# Maturing a Minibinder Against RNA 2',3'-Cyclic Phosphodiesterase, Swap by Swap

The surface covered here belongs to RNA 2',3'-cyclic phosphodiesterase from *Janthinobacterium*. It is a patchwork of strands, loops and a little helix, with greasy phenylalanines and leucines set among arginines, lysines and histidines. A binder has to satisfy both characters at once: nonpolar side chains for the greasy patches, and acids or hydrogen-bonding groups for the basic and polar ones.

Target sequence: MSPDTHCPRLFYALWPDAATRAALAAWQARLQGKPVRVDKLHLTLAFLGQRPASDLPALLAILAQLPARPMPLLFDHASHFTQLALAWAALAQPSPALLDLRAACMRSLAQQGLAPRFEHDRFTPHVTLARQAPPPASQDFAPIAWQADELVLVESLKSSGDYRIVASRKLT

Starting binder sequence: SKEDEELKKELTKKLRKIFSDPDTTLIGAMEYLKFYLEDHYDEEVVRKLGDEIEDLAIEVYKKEHGL

The two are predicted to dock like this:
Amino acid sequence: MSPDTHCPRLFYALWPDAATRAALAAWQARLQGKPVRVDKLHLTLAFLGQRPASDLPALLAILAQLPARPMPLLFDHASHFTQLALAWAALAQPSPALLDLRAACMRSLAQQGLAPRFEHDRFTPHVTLARQAPPPASQDFAPIAWQADELVLVESLKSSGDYRIVASRKLT
Amino acid sequence: SKEDEELKKELTKKLRKIFSDPDTTLIGAMEYLKFYLEDHYDEEVVRKLGDEIEDLAIEVYKKEHGL
Repeated sequence: MSPDTHCPRLFYALWPDAATRAALAAWQARLQGKPVRVDKLHLTLAFLGQRPASDLPALLAILAQLPARPMPLLFDHASHFTQLALAWAALAQPSPALLDLRAACMRSLAQQGLAPRFEHDRFTPHVTLARQAPPPASQDFAPIAWQADELVLVESLKSSGDYRIVASRKLT
Repeated sequence: SKEDEELKKELTKKLRKIFSDPDTTLIGAMEYLKFYLEDHYDEEVVRKLGDEIEDLAIEVYKKEHGL
């Protein structure tokens, strides 16, 4: 028994492969602000917040059972929210498969009594690239075609801000 | 403490401004708060208030959106 059991801060995400990370890093080099570390780049599927460790078995089961297949995602521009000073990679168009996966994830969480406290939040798929960022100076970015095929449950470590992959599922 | 309450008041002001933009999501605001605390405060403050900022962000979000 571990006396150091914590309430991990968790989220589900699609996890970019090395080639996609390199392509996103090339976008980061064209942005101002403070870049997100390349090893932290991700597309959040569902933010779960802090959860008692006793929730982990159900969260892992959901990860394993979500009806998900590899999906093509195309990033073609950088978006910016002035009030947040965040620049992020935006999708060229809605991805029905991604929206369906998000909806399935939220339904599975609700069925297990694990729904996020504010489950009605608008879902805007994105990869955050830089903080403390002004609007992008241009939109001359090479599009990134990402065949997303890795779904993860991630812990955001409170003190360091580092991410720890709790579990990974390769989509096939 | 008084220091914690003052920080929460400051964060509340930031959140109200942030949510005045109808395109801002709760998840985006949480991401912003995480970066803000990491960039401006030491590990003890980030850890101490990390649990509370979720509650604060959700409360302000609901109020600003009439929920």

The binder is a 67-residue minibinder with three helices. In the starting model, helix 2 (from about residue 26 to 39) lies over target residues F47, L84, L86 and R131. Helix 3 (from about residue 43 to 61) faces R9, Q50, R117 and K158 on the target. The loop between helices 1 and 2 meets the target's R122.

Nothing here has been measured in a lab: the structures are computed models, and each effect is called from a structure prediction model's own scoring of the interface. Each mutant is built on the current lead, which at first is the starting design.

## 1. K17F

Quick pass on K17F: it seems binding-neutral by prediction, so the current lead stays as it is. Binder residue 17 sits on helix 1, where the lysine rests against the target's Q83. The phenylalanine rests against the same glutamine. The swap trades a charged chain for an aromatic ring, yet the contact is much the same, which may be why little changes.

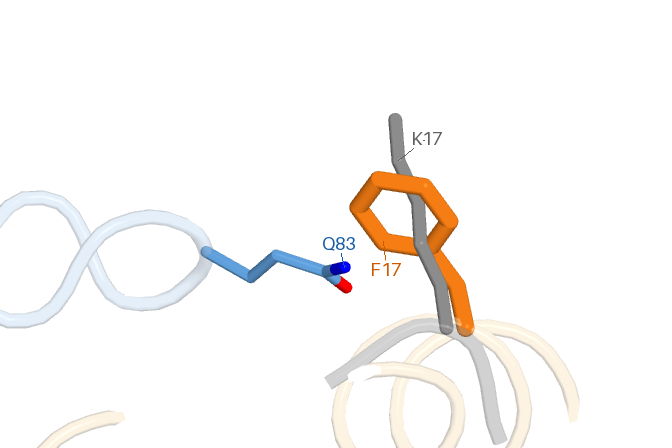
Close-up of K17F beside target residue Q83, with the old side chain in gray, the new one in orange and the target in blue. Here and below, any dashes link polar atoms that lie close in one sampled model; the text goes by what most predictions agree on, which may be fewer bonds.

## 2. I58V

The predicted affinity conferred by I58V exceeds that of the current lead, and this mutant takes over as lead. Residue 58 is on helix 3 of the binder. The isoleucine sits against the target's R117, while the valine reaches both R117 and F118. Valine is smaller but still nonpolar, so it plausibly suits the ring of F118. Elsewhere, binder residues T25 and I27 gain contact with the target's D121.

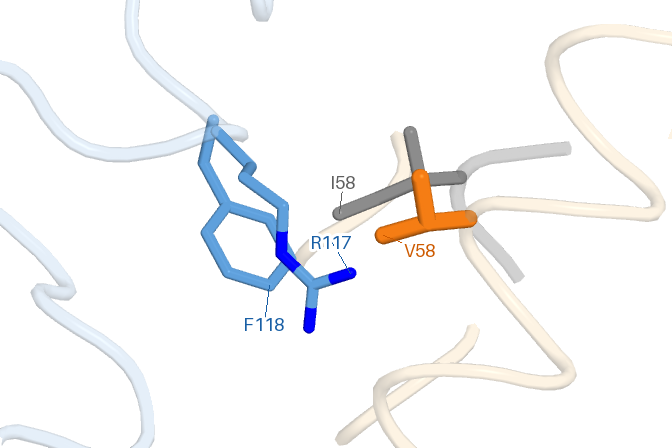
Close-up of I58V beside target residues R117 and F118.

## 3. D39E with E54D

D39E together with E54D appears detrimental to predicted binding, and the current lead is kept. Both swaps preserve the negative charge and alter only side-chain length. On helix 2, E39 still pairs with the target's R131 and hydrogen-bonds to Q132, but no longer lies against R131. On helix 3, E54 pairs with R117 and hydrogen-bonds to the backbone of Q50; D54 pairs with R9 instead and loses the Q50 bond. Acid length probably matters in at least one of these places, though the pair cannot say which.

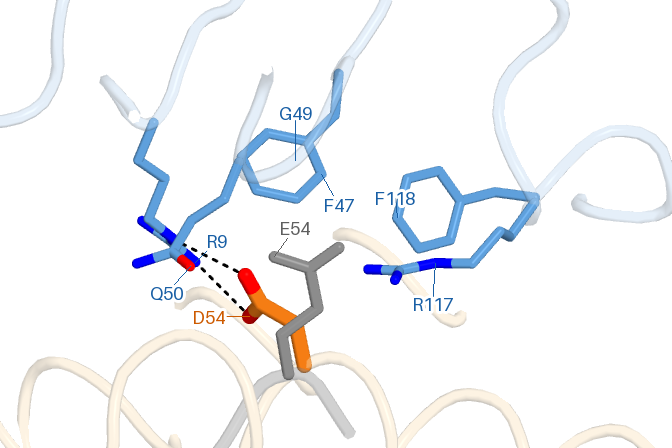
Close-up of E54D beside target residues R9, F47, G49, Q50, R117 and F118.

## 4. K34D

Following K34D, this binder is predicted to bind the target more tightly, and the mutant becomes the current lead. Binder residue 34 is on helix 2, where the lysine sits close to the target's K40, like charge facing like. The aspartate forms a salt bridge with the target's R9. Reversing the charge likely replaces a repulsion with an attraction. Some contacts move elsewhere too: binder I27 no longer touches F47 or F118.

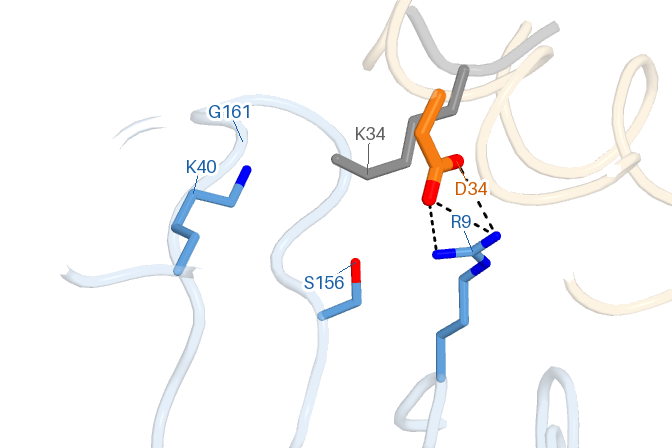
Close-up of K34D beside target residues R9, K40, S156 and G161.

## 5. E38H

Quick pass on E38H: it seems binding-neutral by prediction, and the lead does not change. Near the end of helix 2, E38 makes only faint contact with the target's K40 and R131. The histidine side chain does much more in the model, hydrogen-bonding to the backbone of K158, S159 and G161. Even so, no gain is predicted, and the contacts don't explain why.

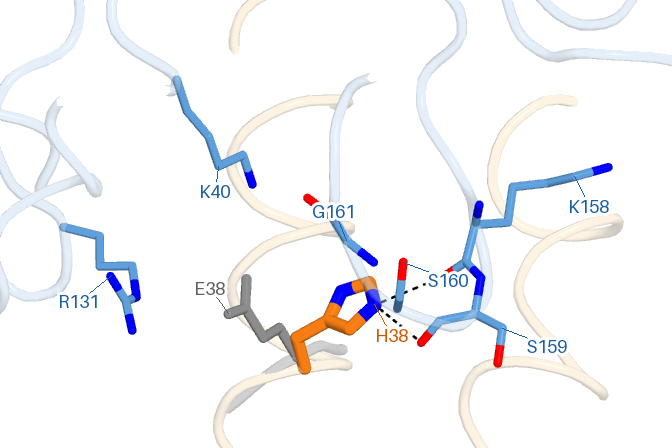
Close-up of E38H beside target residues K40, R131, K158, S159, S160 and G161.

## 6. L67K

The predicted affinity conferred by L67K trails that of the current lead by a wide margin, so the lead stands. Residue 67 is the last in the binder, and its leucine nestles against the target's H120. The lysine hardly meets that histidine. A charged chain is probably a poor stand-in for a greasy one here. The binder's D23 also loses its salt bridge with R122, so the damage is not confined to the tail.

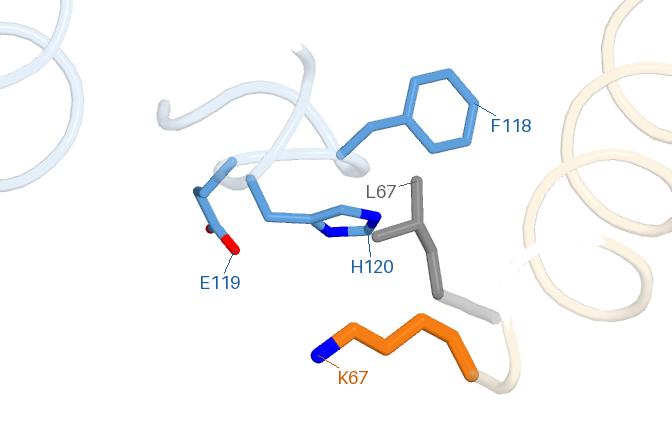
Close-up of L67K beside target residues F118, E119 and H120.

## 7. F35Q

F35Q appears strongly detrimental to predicted binding, and the lead is unchanged. F35 lies mid-interface on helix 2, its ring against the target's V36, L86 and R131. Glutamine loses all three and only grazes K34 and Q132 of the target. A polar chain likely cannot replace the nonpolar surface that the aromatic ring offers.

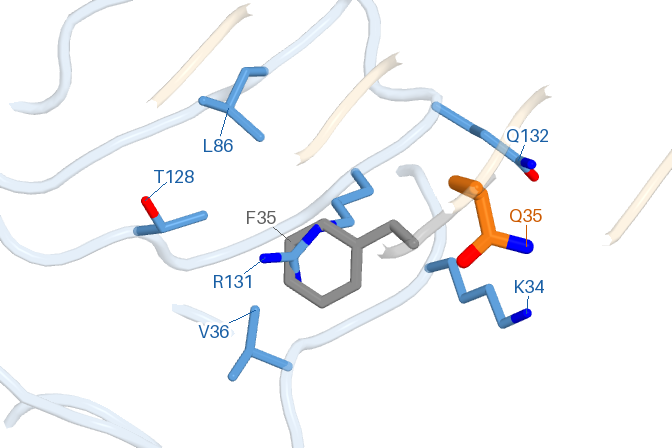
Close-up of F35Q beside target residues K34, V36, L86, T128, R131 and Q132.

## 8. M30Y

Following M30Y, this binder is predicted to bind the target far less tightly, and the lead carries on. M30 on helix 2 sits against the target's F47, and so does the tyrosine that replaces it. The local contact therefore doesn't explain the size of the drop. Tyrosine is bulkier and more rigid than methionine, which may disturb the fit; binder residues I18, F19 and P22 each lose a target contact in this mutant.

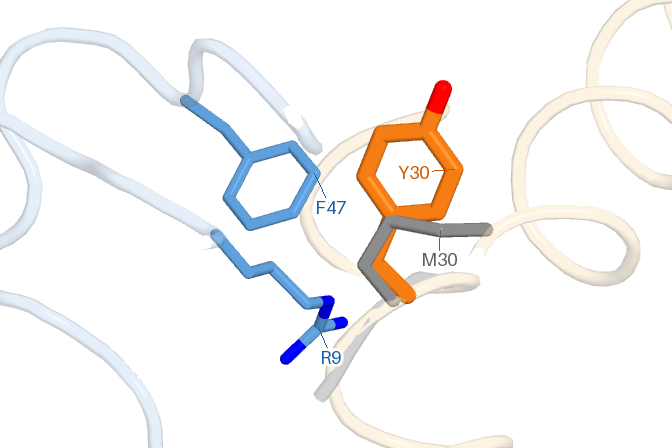
Close-up of M30Y beside target residues R9 and F47.

## 9. E31L with E38K

Quick pass on E31L together with E38K: the pair seems to hurt predicted binding badly, and the lead remains. In the lead, E31 on helix 2 hydrogen-bonds to the target's H126 and T128, while E38 is only loosely involved with K40 and R131. The model cannot place this mutant on the target with confidence, so there are no new contacts to read. Leucine cannot make the hydrogen bonds that E31 makes, a likely part of the problem, but the two swaps are not separated.

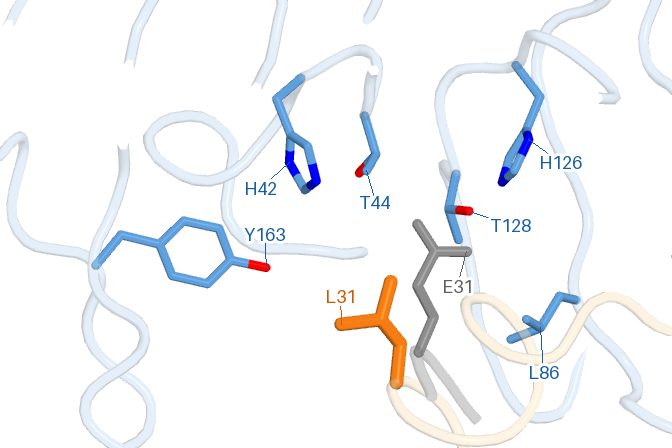
Close-up of E31L, laid onto the earlier design's pose, beside target residues H42, T44, L86, H126, T128 and Y163.

## 10. D23E with L26A

The predicted affinity conferred by D23E together with L26A exceeds that of the current lead, and the double mutant becomes the new lead. In the loop, D23 has a salt bridge and a backbone hydrogen bond to the target's R122; E23 keeps only a light touch there. At the start of helix 2, L26 rests on F118, while A26 meets both F118 and D121 and adds a backbone hydrogen bond to D121. Alanine's small size may suit this spot, but the swaps arrive together and the credit cannot be divided.

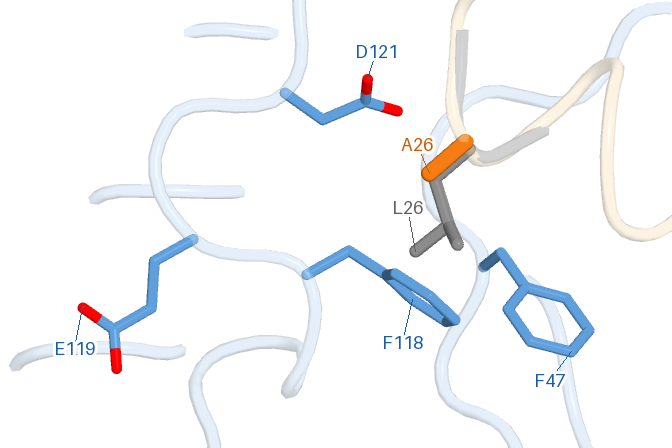
Close-up of L26A beside target residues F47, F118, E119 and D121.

## 11. A57G

A57G appears detrimental to predicted binding, so the lead is retained. On helix 3, A57 places its small methyl group against the target's F118. Glycine has no side chain to offer, and the contact disappears, which probably accounts for some of the loss. Binder residues Y61 and L67 also let go of E119 and H120.

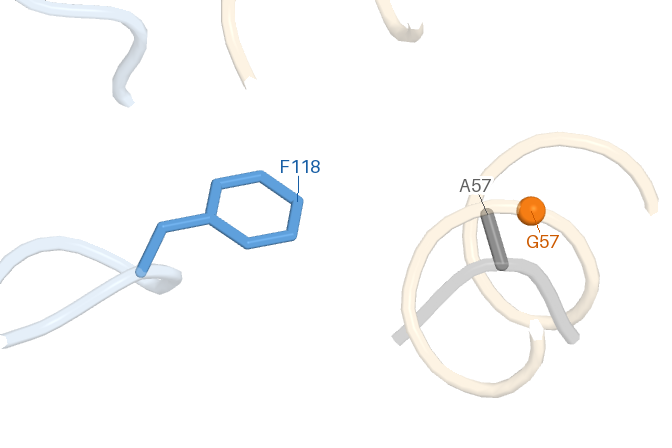
Close-up of A57G beside target residue F118.

## 12. D21T with D39I

Following D21T together with D39I, this binder is predicted to bind the target far less tightly, and the lead holds. In the loop, T21 stays against the target's Q83 just as D21 does. On helix 2, D39 has salt bridges with the target's K34 and R131 and a hydrogen bond to Q132; I39 merely brushes Q132. An uncharged, greasy chain cannot answer those basic residues, so D39I is the likelier culprit, though neither swap is tested alone.

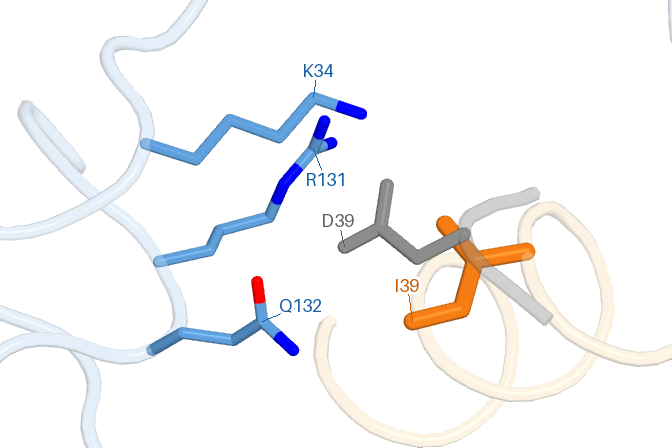
Close-up of D39I beside target residues K34, R131 and Q132.

## 13. Y32W

Quick pass on Y32W: it seems binding-neutral by prediction, and the lead is not replaced. Y32 on helix 2 lies against the target's L84, and tryptophan does the same. Both are large aromatics, so one plausibly serves about as well as the other.

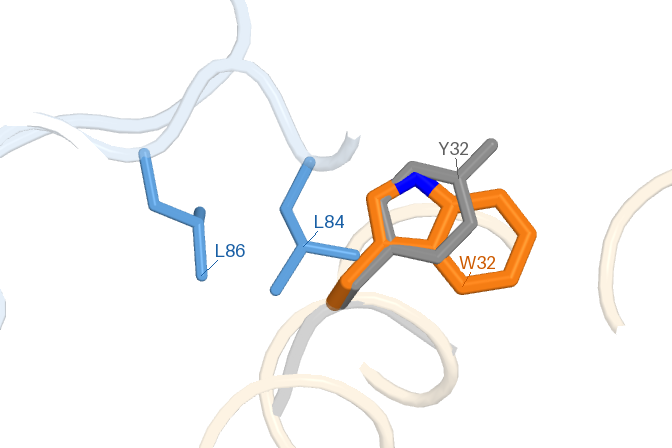
Close-up of Y32W beside target residues L84 and L86.

## 14. G28Q

The predicted affinity conferred by G28Q trails that of the current lead, which stays in place. G28 on helix 2 comes only lightly near the target's F81, L84 and L86. Glutamine adds contact with F81 and H126, yet the prediction worsens. A bulkier, polar chain may be a poor match for this largely greasy patch. The binder's P22 and Y61 also lose contacts, with R122 and E119.

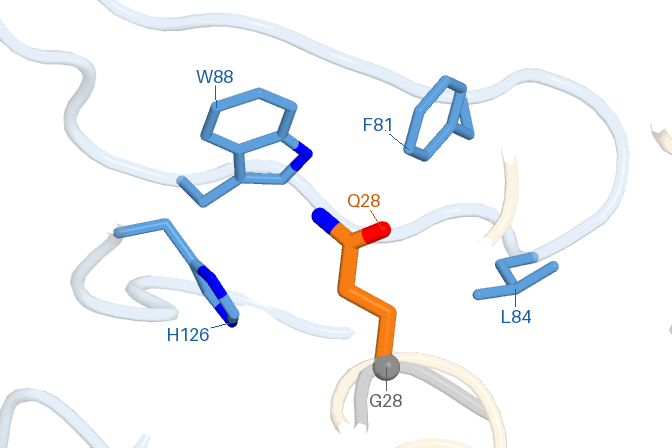
Close-up of G28Q beside target residues F81, L84, W88 and H126.

## 15. A57I with L67Y

A57I together with L67Y appears strongly detrimental to predicted binding, and the lead persists. Neither position loses its partner: I57 still sits on the target's F118, and Y67 rests on H120 while its side chain hydrogen-bonds to that residue's backbone. The losses lie elsewhere, with binder Y61 leaving F118 and E54 no longer lying against Q50. Extra bulk at one or both positions may be disruptive, but the pair doesn't show which.

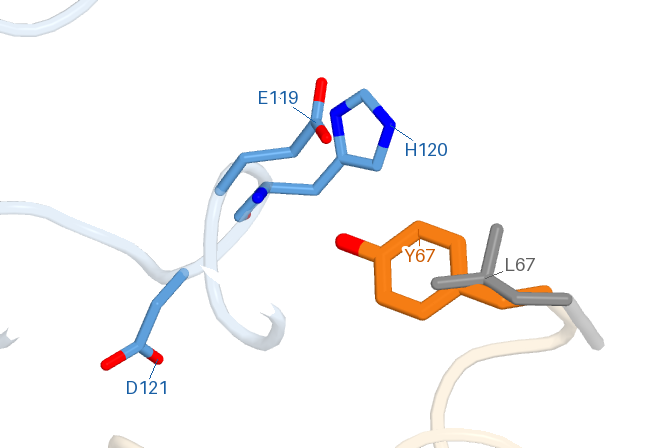
Close-up of L67Y beside target residues E119, H120 and D121.

## 16. E54Y

Following E54Y, this binder is predicted to bind the target less tightly, and the lead stays put. E54 on helix 3 has salt bridges with the target's R9 and R117 and hydrogen bonds to Q50, both side chain and backbone. Tyrosine keeps only a contact with R9. Losing the negative charge beside two arginines is the probable cause.

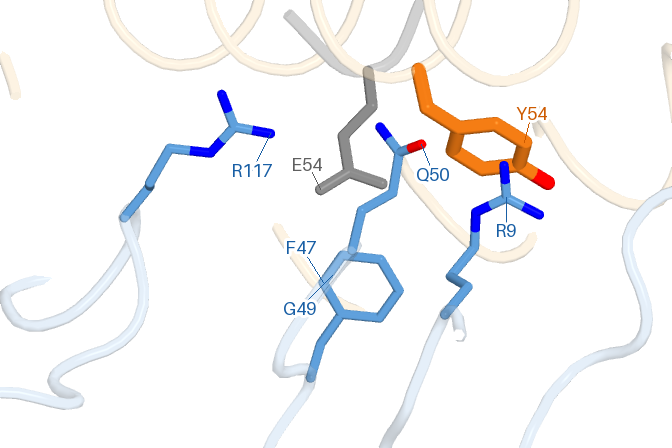
Close-up of E54Y beside target residues R9, F47, G49, Q50 and R117.

## 17. I18V

Quick pass on I18V: it seems to hurt predicted binding, and the lead is untouched. On helix 1, isoleucine and valine both sit against the target's L84, so the local contact doesn't explain the result. Valine is slightly smaller and may fill the space less well. Farther off, binder A57 loses F118 and Y61 loses its hydrogen bond to the backbone of E119.

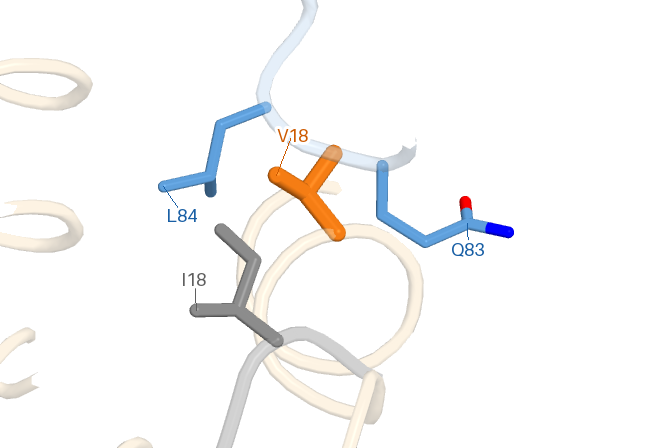
Close-up of I18V beside target residues Q83 and L84.

## 18. E43W with A57T

The predicted affinity conferred by E43W together with A57T trails that of the current lead, which is kept. At the start of helix 3, E43 touches the target's S159. W43 spreads across K158, S159, S160 and G161, with side-chain hydrogen bonds to the backbone of K158 and S159. T57 remains against F118, as A57 does. More contact does not bring a better prediction; threonine's added size at 57 may count against it, but the pair leaves this open.

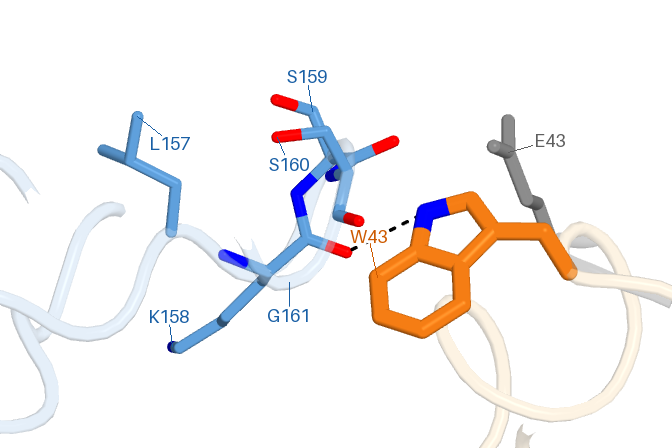
Close-up of E43W beside target residues L157, K158, S159, S160 and G161.

## The final lead

The overall best is the mutant from trial 10, carrying I58V, K34D, D23E and L26A. It is predicted to bind far better than the starting design, with a confidently modelled interface. Whether it binds in reality is unknown.

Final binder sequence: SKEDEELKKELTKKLRKIFSDPETTAIGAMEYLDFYLEDHYDEEVVRKLGDEIEDLAVEVYKKEHGL

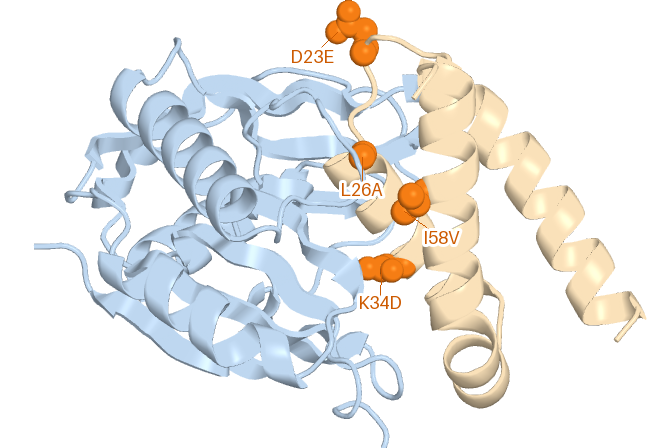
The whole final complex, with the target in pale blue, the binder in pale orange and the side chains that differ from the start as orange spheres.

## What this target wants from a binder

The predictions favor acids where the target is basic. Position 34 prefers aspartate, facing R9, to lysine near K40. Position 54 favors glutamate, which serves R9, R117 and Q50 together: tyrosine does worse alone, and aspartate does worse in a pair. Aspartate at 39, facing K34, R131 and Q132, looks valuable too, although both of its replacements were tested alongside another swap. Glutamate at 31 probably matters for H126 and T128, with the same reservation.

Between these charges, the predictions favor nonpolar side chains of the right size. Phenylalanine at 35 covers V36 and L86, and glutamine there is costly. Methionine at 30 is preferred to tyrosine, isoleucine at 18 to valine, and valine at 58 to isoleucine. Leucine at 67 suits H120 better than lysine does. Alanine fits 57 against F118: glycine is worse alone, and isoleucine and threonine come in losing pairs. Alanine at 26 belongs to a favorable pair, so its own share is uncertain.

Some positions are forgiving: phenylalanine at 17, tryptophan at 32 and histidine at 38 all leave the prediction about level. What to avoid is a polar chain in a greasy patch, a lost acid beside an arginine, and bulk added just to gain contacts. Several mutants here touch more of the target locally and are still predicted to bind no better, or worse.